The target was large ribosomal subunit protein uL29, from bacteria.

Target sequence: MPKTTTTYGDLLGKTPDELRAELKAAKEELFQLRFQLAIKQLENTAKIGEVRHRVAQLTAALNESLLKAKGA

Starting binder sequence: SELERILANSGYARVYRRNYRIAERVARRKAGPDDPKLSRALLRKIVRALAREFIKMVREDPDFGADPEDLLASQ

Computed backbone of the complex, before any changes:
């Protein structure tokens, strides 16, 4: 079953290292989807929007986590 | 070339290589197993698209292929 969008609160429960890994993977997936779209191999184009949203969430959560670690 | 400069970075090279393998699989699937000449021709076309999209993505989001330490430095 595809997982629904993870809530932002769920992301804040992750370590910075976990968030970095997930963010890197999400950005790589976004590129792969864009490439597949460009060569007309992508059937589910809505997935691009879903992954873009996930990148935005992970970026925000990582930045928040890093600010807490710096003592901002 | 611009692609060659980009791929000097090991992070970008890793992402590019992963997607090159995808290009190979697509080319082989479209050509069929008995036509390696067609497969190579299709691969060249797909790899041109890969290069264009990769350069575009790097320009839009320089951090997308960078190592985690580089991400921190860009903040």
């Amino acid at each position: 079953m595809p997982k629904t969008t993870t809530t932002y609160g769920d992301l804040l429960g992750k370590t910075p290292d976990e968030l970095r890994a997930e963010l890197k993977a999400a950005k790589e997936e976004l590129f792969q989807l864009r490439f597949q779209l460009a060569i007309k191999q992508l059937e589910n184009t809505a997935k691009i929007g879903e992954v873009r949203h996930r990148v935005a969430q992970l970026t925000a959560a990582l930045n928040e986590s890093l600010l807490k670690a710096k003592g901002a | 070339s611009e692609l060659e400069r980009i791929l000097a970075n090991s992070g970008y090279a890793r992402v590019y290589r992963r997607n090159y393998r995808i290009a190979e699989r697509v080319a082989r699937r479209k050509a069929g197993p008995d036509d390696p000449k067609l497969s190579r021709a299709l691969l060249r076309k797909i790899v041109r698209a890969l290069a264009r999209e990769f350069i575009k993505m790097v320009r839009e989001d320089p951090d997308f292929g960078a190592d985690p330490e580089d991400l921190l430095a860009s903040q």

Nothing was measured in the lab, so every structure and outcome here is a computed prediction.

Mutating the binder's valine 26 to alanine and proline 68 to valine was predicted to hurt binding badly. Val26, in helix 2, had rested against the target's Ile39 and Gln41, which the shorter alanine only grazed. Position 68, in helix 4, gave up a faint contact with the target's Arg20. Lost hydrophobic contact at 26 was a plausible cause, though removing a proline could also have altered the backbone. The starting design remained the template, the base for further mutations.

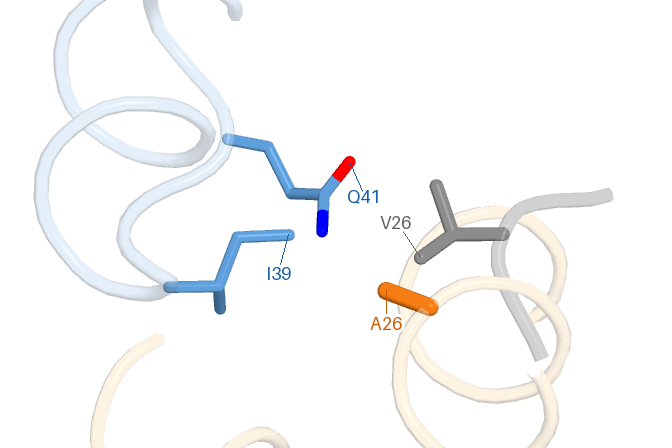
Valine 26 to alanine beside the target's Ile39 and Gln41, with the old side chain gray, the new one orange and target residues blue. The close-ups each come from a single predicted structure, whose polar contacts are dashed; only those that persist from model to model count as bonds in the text.

According to the prediction, the variant with alanine 51 to glycine and phenylalanine 54 to methionine, both in helix 3, bound better than the template. Position 51 had no lasting target contact before or after, while Met54 lay against the target's Phe31, as Phe54 had. The binder's Val15 now reached Phe31 too, and its Asn19 reached the target's Gln32. Flexible methionine may have let the helices settle around Phe31, but neither mutation was tested alone. This variant became the template.

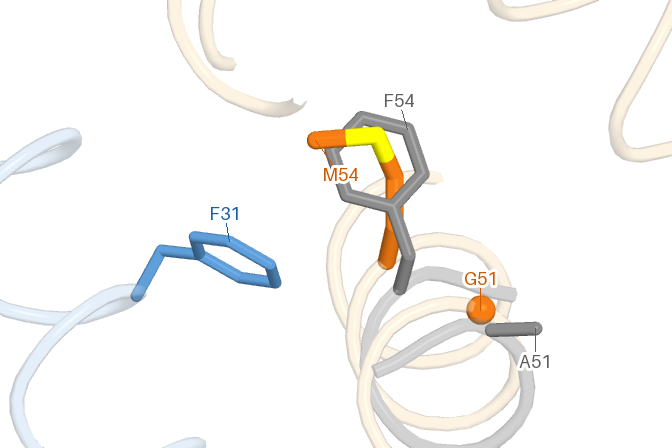
Phenylalanine 54 to methionine and alanine 51 to glycine, with the target's Phe31.

In silico, affinity declined with valine 26 to serine and arginine 29 to lysine. Serine only brushed the target's Gln41, where valine had made firm contact, and lysine did not keep arginine's hydrogen bond to that residue. The binder's Arg14 and Arg18 also lost salt bridges to the target's Glu28. Both mutations shortened side chains near Gln41, which probably loosened this end of helix 2.

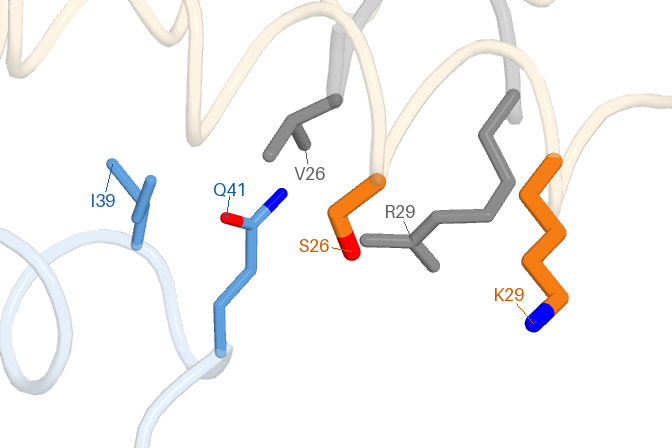
Valine 26 to serine and arginine 29 to lysine, with the target's Ile39 and Gln41.

Alanine 49 to glutamate left predicted binding essentially unchanged. From helix 3, alanine had just skimmed the target's Phe35 and Ile39, whereas glutamate leaned on Ile39. A charged tip has little to offer a hydrophobic neighbor, which may be why the closer contact brought no gain, and the template was kept.

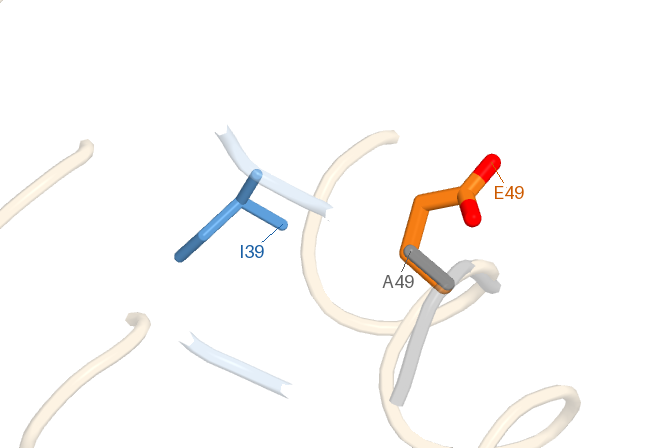
Alanine 49 to glutamate, with the target's Ile39.

The leucine 72 to alanine mutation was neutral for computed binding. Neither side chain at this helix 4 position engaged the target, so trimming it took nothing directly from the interface.

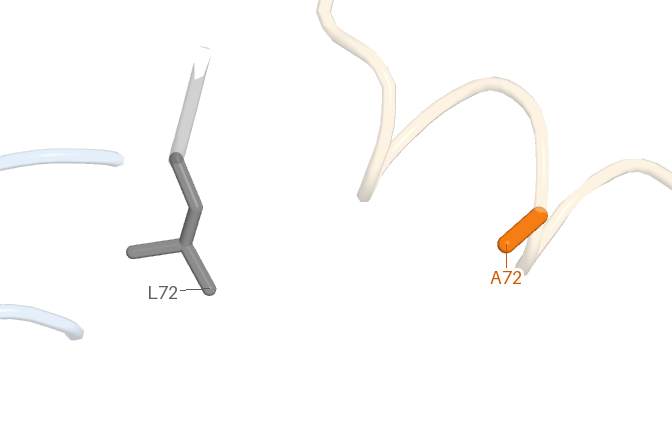
Leucine 72 to alanine, with the old binder laid onto the new pose and no target residue near enough to draw.

The variant carrying glutamate 53 to lysine and leucine 72 to isoleucine was predicted to bind about as well as the template. Glu53, in helix 3, had lain across the target's Phe31, Arg34 and Phe35 and formed a salt bridge with Arg34. Lysine lost Arg34 but kept both rings and reached the target's Ala38, while position 72 stayed out of contact. That a charge reversal was tolerated suggested that covering the rings mattered more than this salt bridge.

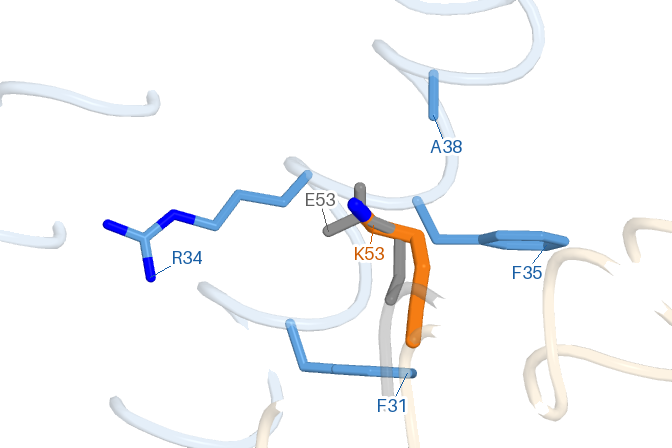
Glutamate 53 to lysine, with the target's Phe31, Arg34, Phe35 and Ala38.

Modelled affinity fell relative to the template with methionine 54 to tryptophan and leucine 71 to alanine. Tryptophan still met the target's Phe31, but the binder's Glu53 lost its contact with that ring, and its Arg18 lost the salt bridge to the target's Glu28. The bulky indole may have crowded the site. Position 71 stayed clear of the target, although shrinking it could have disturbed the binder's own fold.

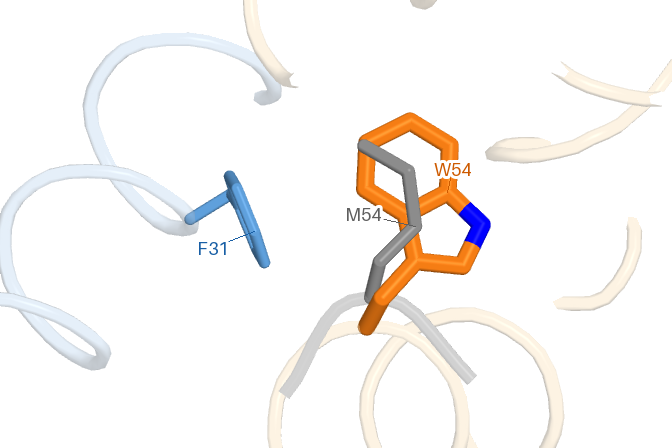
Methionine 54 to tryptophan, with the target's Phe31.

Tyrosine 12 to arginine strengthened predicted binding. Neither residue at this helix 2 position held a contact with the target, and the only interface change was the loss of a salt bridge between the binder's Arg14 and the target's Glu28. The contacts therefore did not explain the gain, though it belonged to this single mutation. The variant became the template, carrying Arg12 forward with Gly51 and Met54.

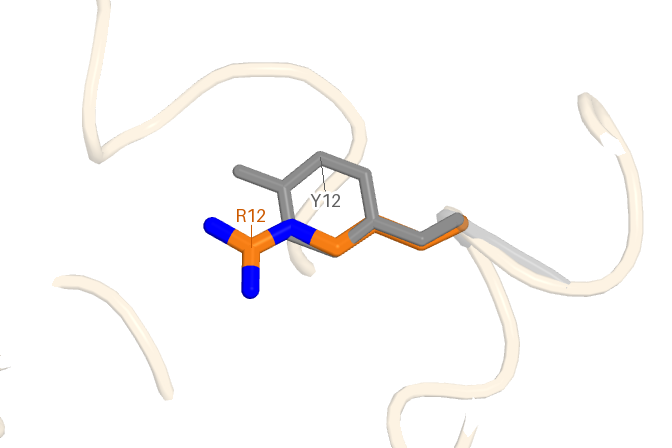
Tyrosine 12 to arginine, with no target residue near enough to draw.

Changing isoleucine 46 to tyrosine along with alanine 49 to glutamate was predicted to be neutral. Ile46, in helix 3, had touched the target's Phe35 and Ile39; tyrosine kept only Ile39, which Glu49 also met. Across in helix 2, the binder's Ala23 gained contact with Phe35 as Ile22 lost it. The hydrophobic contacts seemed to have been redistributed without net benefit, and the template stayed.

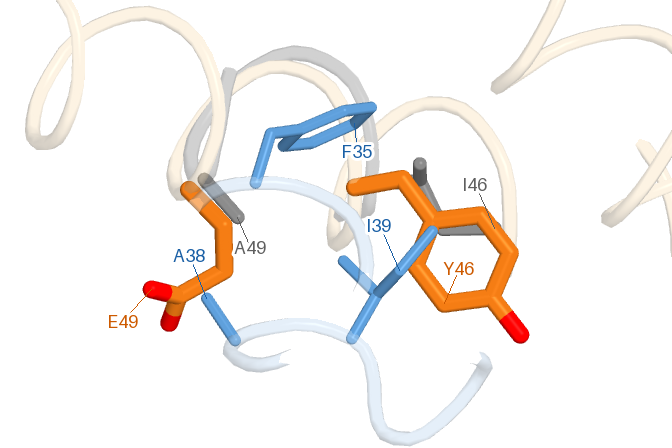
Isoleucine 46 to tyrosine and alanine 49 to glutamate, with the target's Phe35, Ala38 and Ile39.

According to the prediction, the variant with arginine 18 to histidine and lysine 30 to glutamate bound much like the template. Both sites lay in helix 2. Arg18's salt bridge to the target's Glu28 gave way to a hydrogen bond from histidine to the target's Gln32, so one polar interaction may have stood in for another. Position 30 only grazed the target's Gln41 with either charge.

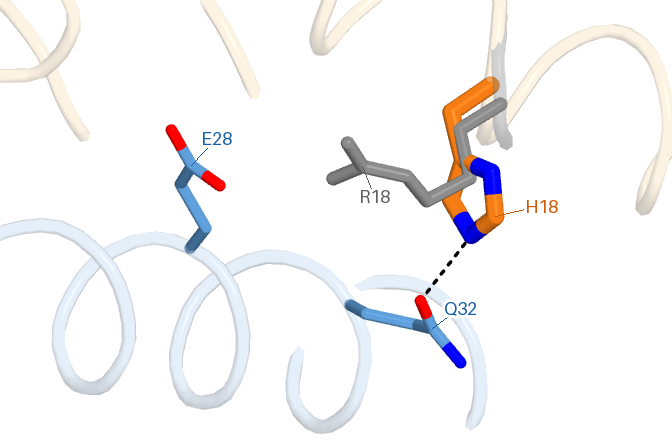
Arginine 18 to histidine, with the target's Glu28 and Gln32.

In silico, affinity dropped sharply with glutamate 60 to leucine and phenylalanine 64 to tyrosine. In the template, Glu60 of helix 3 had formed a salt bridge with the target's Arg34, and Phe64, in the following loop, had nestled against the target's Lys27, Glu28 and Phe31. The variant could not be placed reliably, so its contacts were unknown. Leucine could not have paired with Arg34, and tyrosine's hydroxyl may have fitted poorly in a snug site; either could have been responsible.

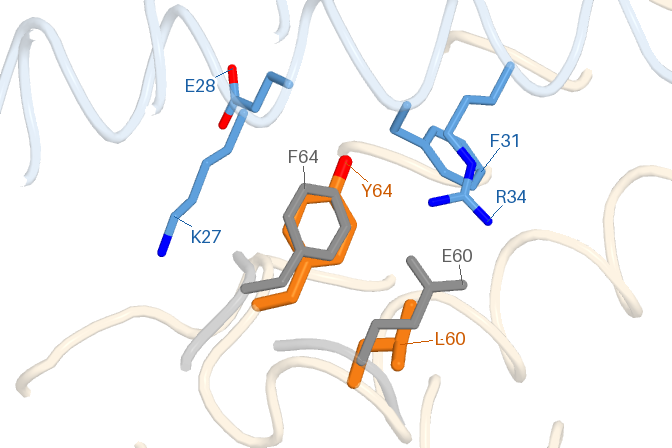
Phenylalanine 64 to tyrosine and glutamate 60 to leucine, with the target's Lys27, Glu28, Phe31 and Arg34.

Leucine 50 to phenylalanine, combined with alanine 66 to glutamate, greatly weakened predicted binding. Like leucine, the new ring in helix 3 touched the target's Phe31 and Phe35. However, the binder's Asn19 and Ile22 both lost the target's Gln32, and Ile22 lost Phe35, as though the larger residue had wedged helix 2 away. Loop position 66 only skimmed the target's Lys24 before and after, but a contribution from it could not be excluded.

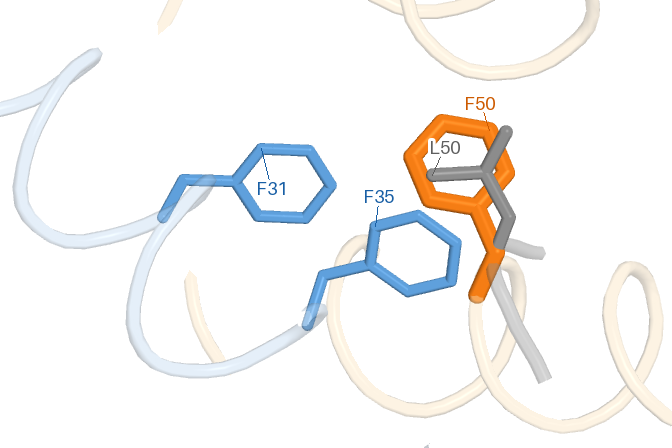
Leucine 50 to phenylalanine, with the target's Phe31 and Phe35.

Leucine 72 to alanine, now made on the template containing Arg12, was again neutral in the prediction. As before, the position lay outside the interface with either side chain.

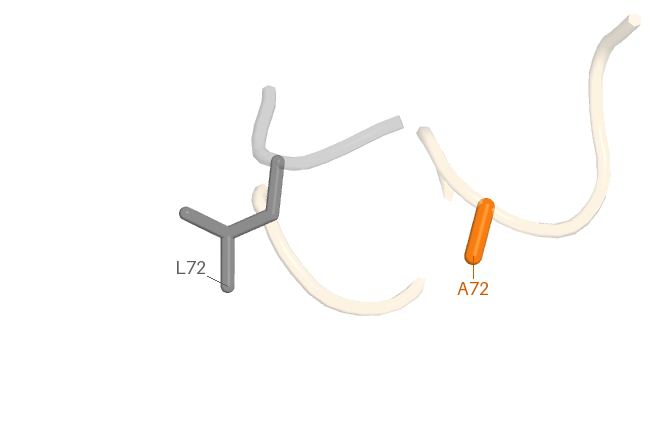
Leucine 72 to alanine, with the old binder superimposed on the new pose and no target residue within drawing range.

The alanine 49 to leucine variant was predicted to bind no differently from the template. Leucine turned a glancing contact with the target's Ile39 into a full one, and the binder's Arg14 regained its salt bridge to the target's Glu28. Since neither glutamate nor a hydrophobic residue had helped at 49, extra contact there appeared to count for little.

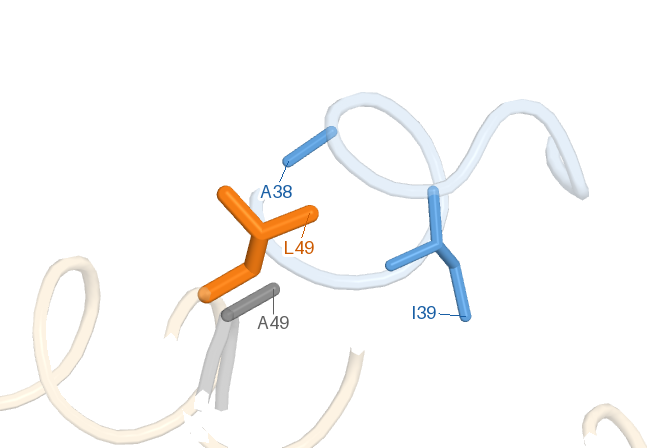
Alanine 49 to leucine, with the target's Ala38 and Ile39.

Computed affinity declined with isoleucine 22 to leucine and glutamate 53 to alanine. In helix 2, leucine kept the target's Phe35 but traded Gln32 for Gln36. Ala53 retained only the target's Phe31, giving up Phe35 and Arg34. The binder's Met57 and Glu60 lost Arg34 as well, and Met57 lost the target's Leu30. Alanine may have been too small to support this stretch of helix 3, although the mutation at 22 could have shared the blame.

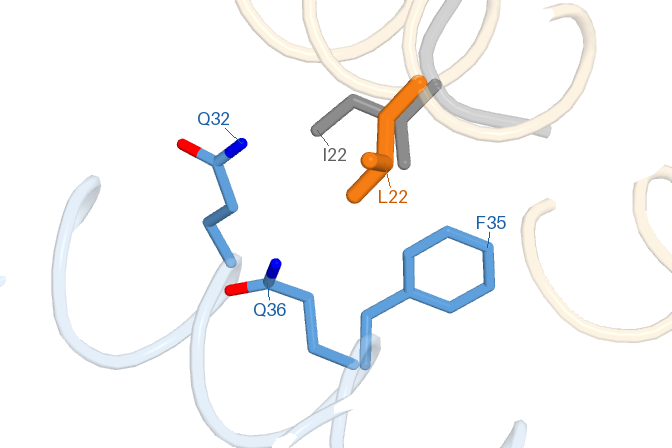
Isoleucine 22 to leucine, with the target's Gln32, Phe35 and Gln36.

Isoleucine 22 to phenylalanine with lysine 30 to tyrosine left modelled binding about the same. The ring at 22 exchanged the target's Gln32 and Phe35 for Gln36 and Gln41, while Tyr30 lost lysine's faint touch on Gln41. Position 22 seemed able to accommodate a larger residue by finding different neighbors, but the template was retained.

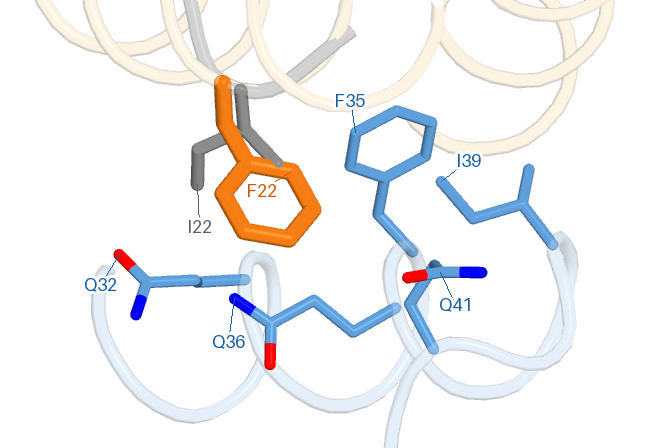
Isoleucine 22 to phenylalanine, with the target's Gln32, Phe35, Gln36, Ile39 and Gln41.

Mutating alanine 23 to tyrosine and glutamate 53 to arginine was predicted to hurt binding severely. No trustworthy binding arrangement emerged, leaving only the old contacts to reason from. Ala23, in helix 2, had sat just within reach of the target's Phe35, where tyrosine may have lacked room. Arginine at 53 could have repelled the target's Arg34, but lysine had been tolerated there, so positive charge alone was an unlikely explanation.

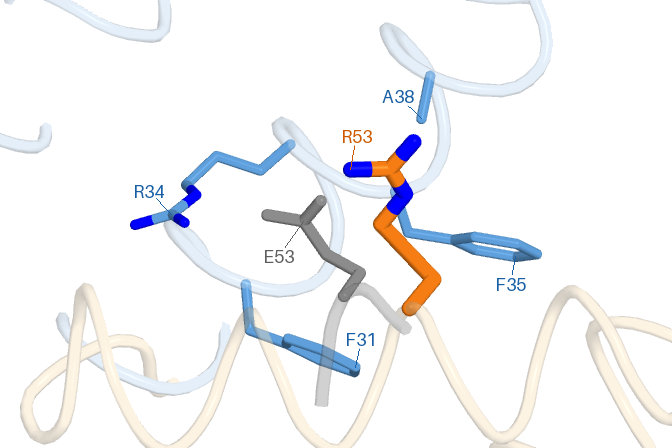
Glutamate 53 to arginine, with the variant laid onto the earlier design's pose beside the target's Phe31, Arg34, Phe35 and Ala38.

According to the prediction, the variant with arginine 14 to serine and leucine 50 to isoleucine bound worse than the template. Serine, in helix 2, removed a positive charge near the target's Lys24 and made no contact itself. Ile50 still touched the target's Phe31 and Phe35, but the binder's Val15 lost Phe31 and its Ile22 lost Phe35. New hydrogen bonds from the binder's Asn19 to the target's Glu28 and Gln32 did not rescue the variant. Isoleucine's branching near the backbone may have upset the fit around the rings, though its effect was not isolated.

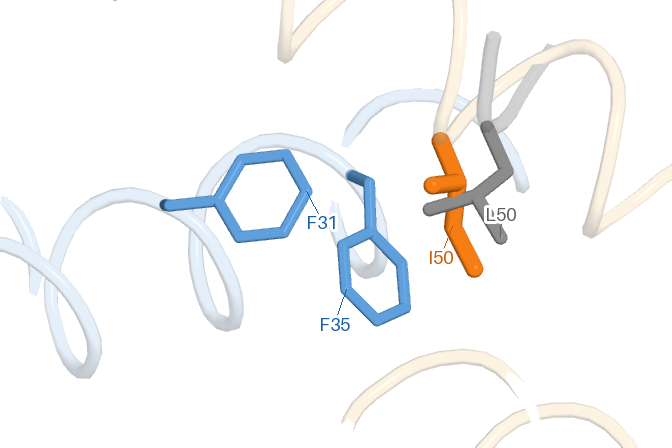
Leucine 50 to isoleucine, with the target's Phe31 and Phe35.

In silico, the glutamate 53 to valine variant's affinity was on par with the template's. Valine kept contact with the target's Phe31, Arg34 and Phe35 without forming a salt bridge. This single mutation showed that the negative charge at 53 was dispensable in the prediction, perhaps because valine still covered the same surface.

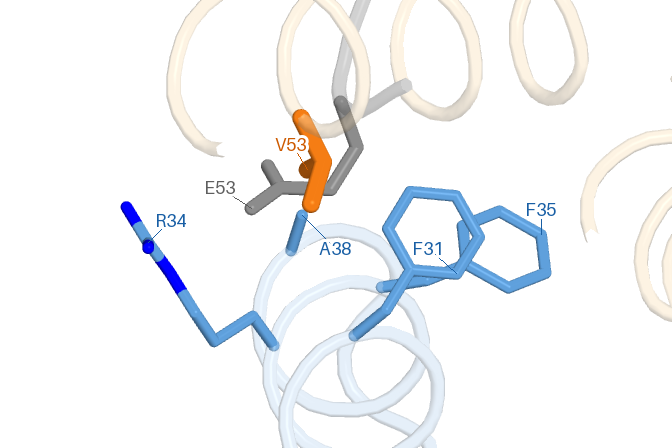
Glutamate 53 to valine, with the target's Phe31, Arg34, Phe35 and Ala38.

The best design overall carried tyrosine 12 to arginine, alanine 51 to glycine and phenylalanine 54 to methionine. It was predicted to bind far better than the starting design, with a confidently modelled interface.

Final binder sequence: SELERILANSGRARVYRRNYRIAERVARRKAGPDDPKLSRALLRKIVRALGREMIKMVREDPDFGADPEDLLASQ

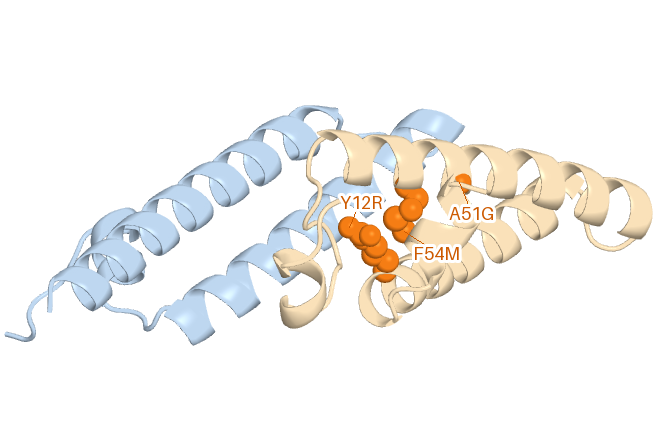
The whole final complex, with the target pale blue, the binder pale orange and side chains that differ from the start as orange spheres.

Overall, the predictions favored a close hydrophobic fit around Phe31, Phe35 and Ile39 on the target's helix. The binder's Val15, Met54, Met57 and Phe64 gathered around Phe31, while Asn19, Leu50 and Glu53 spanned both rings. Its Ile22 and Ile46 covered Phe35, with Ile46 and Val26 meeting Ile39. The preferred side chains were leucine at 50, flexible methionine at 54, valine rather than something smaller at 26, and a residue larger than alanine at 53, where glutamate, lysine and valine all served.

Around this core, the favored design paired the binder's Glu60 with the target's Arg34, Asp61 with Lys27, and Arg18 with Glu28, although histidine could stand in at 18. It also kept Arg12, whose predicted benefit had no visible source at the interface. Positions 30, 49 and 72 accepted varied residues without gain.

The predictions argued against bulky aromatics at 23, 50 and 54, isoleucine at 50, shrinking 26, and changing Glu60 and Phe64 together. Each of these warnings came from a double mutation, so they marked changes to treat with caution without establishing any one residue as the cause.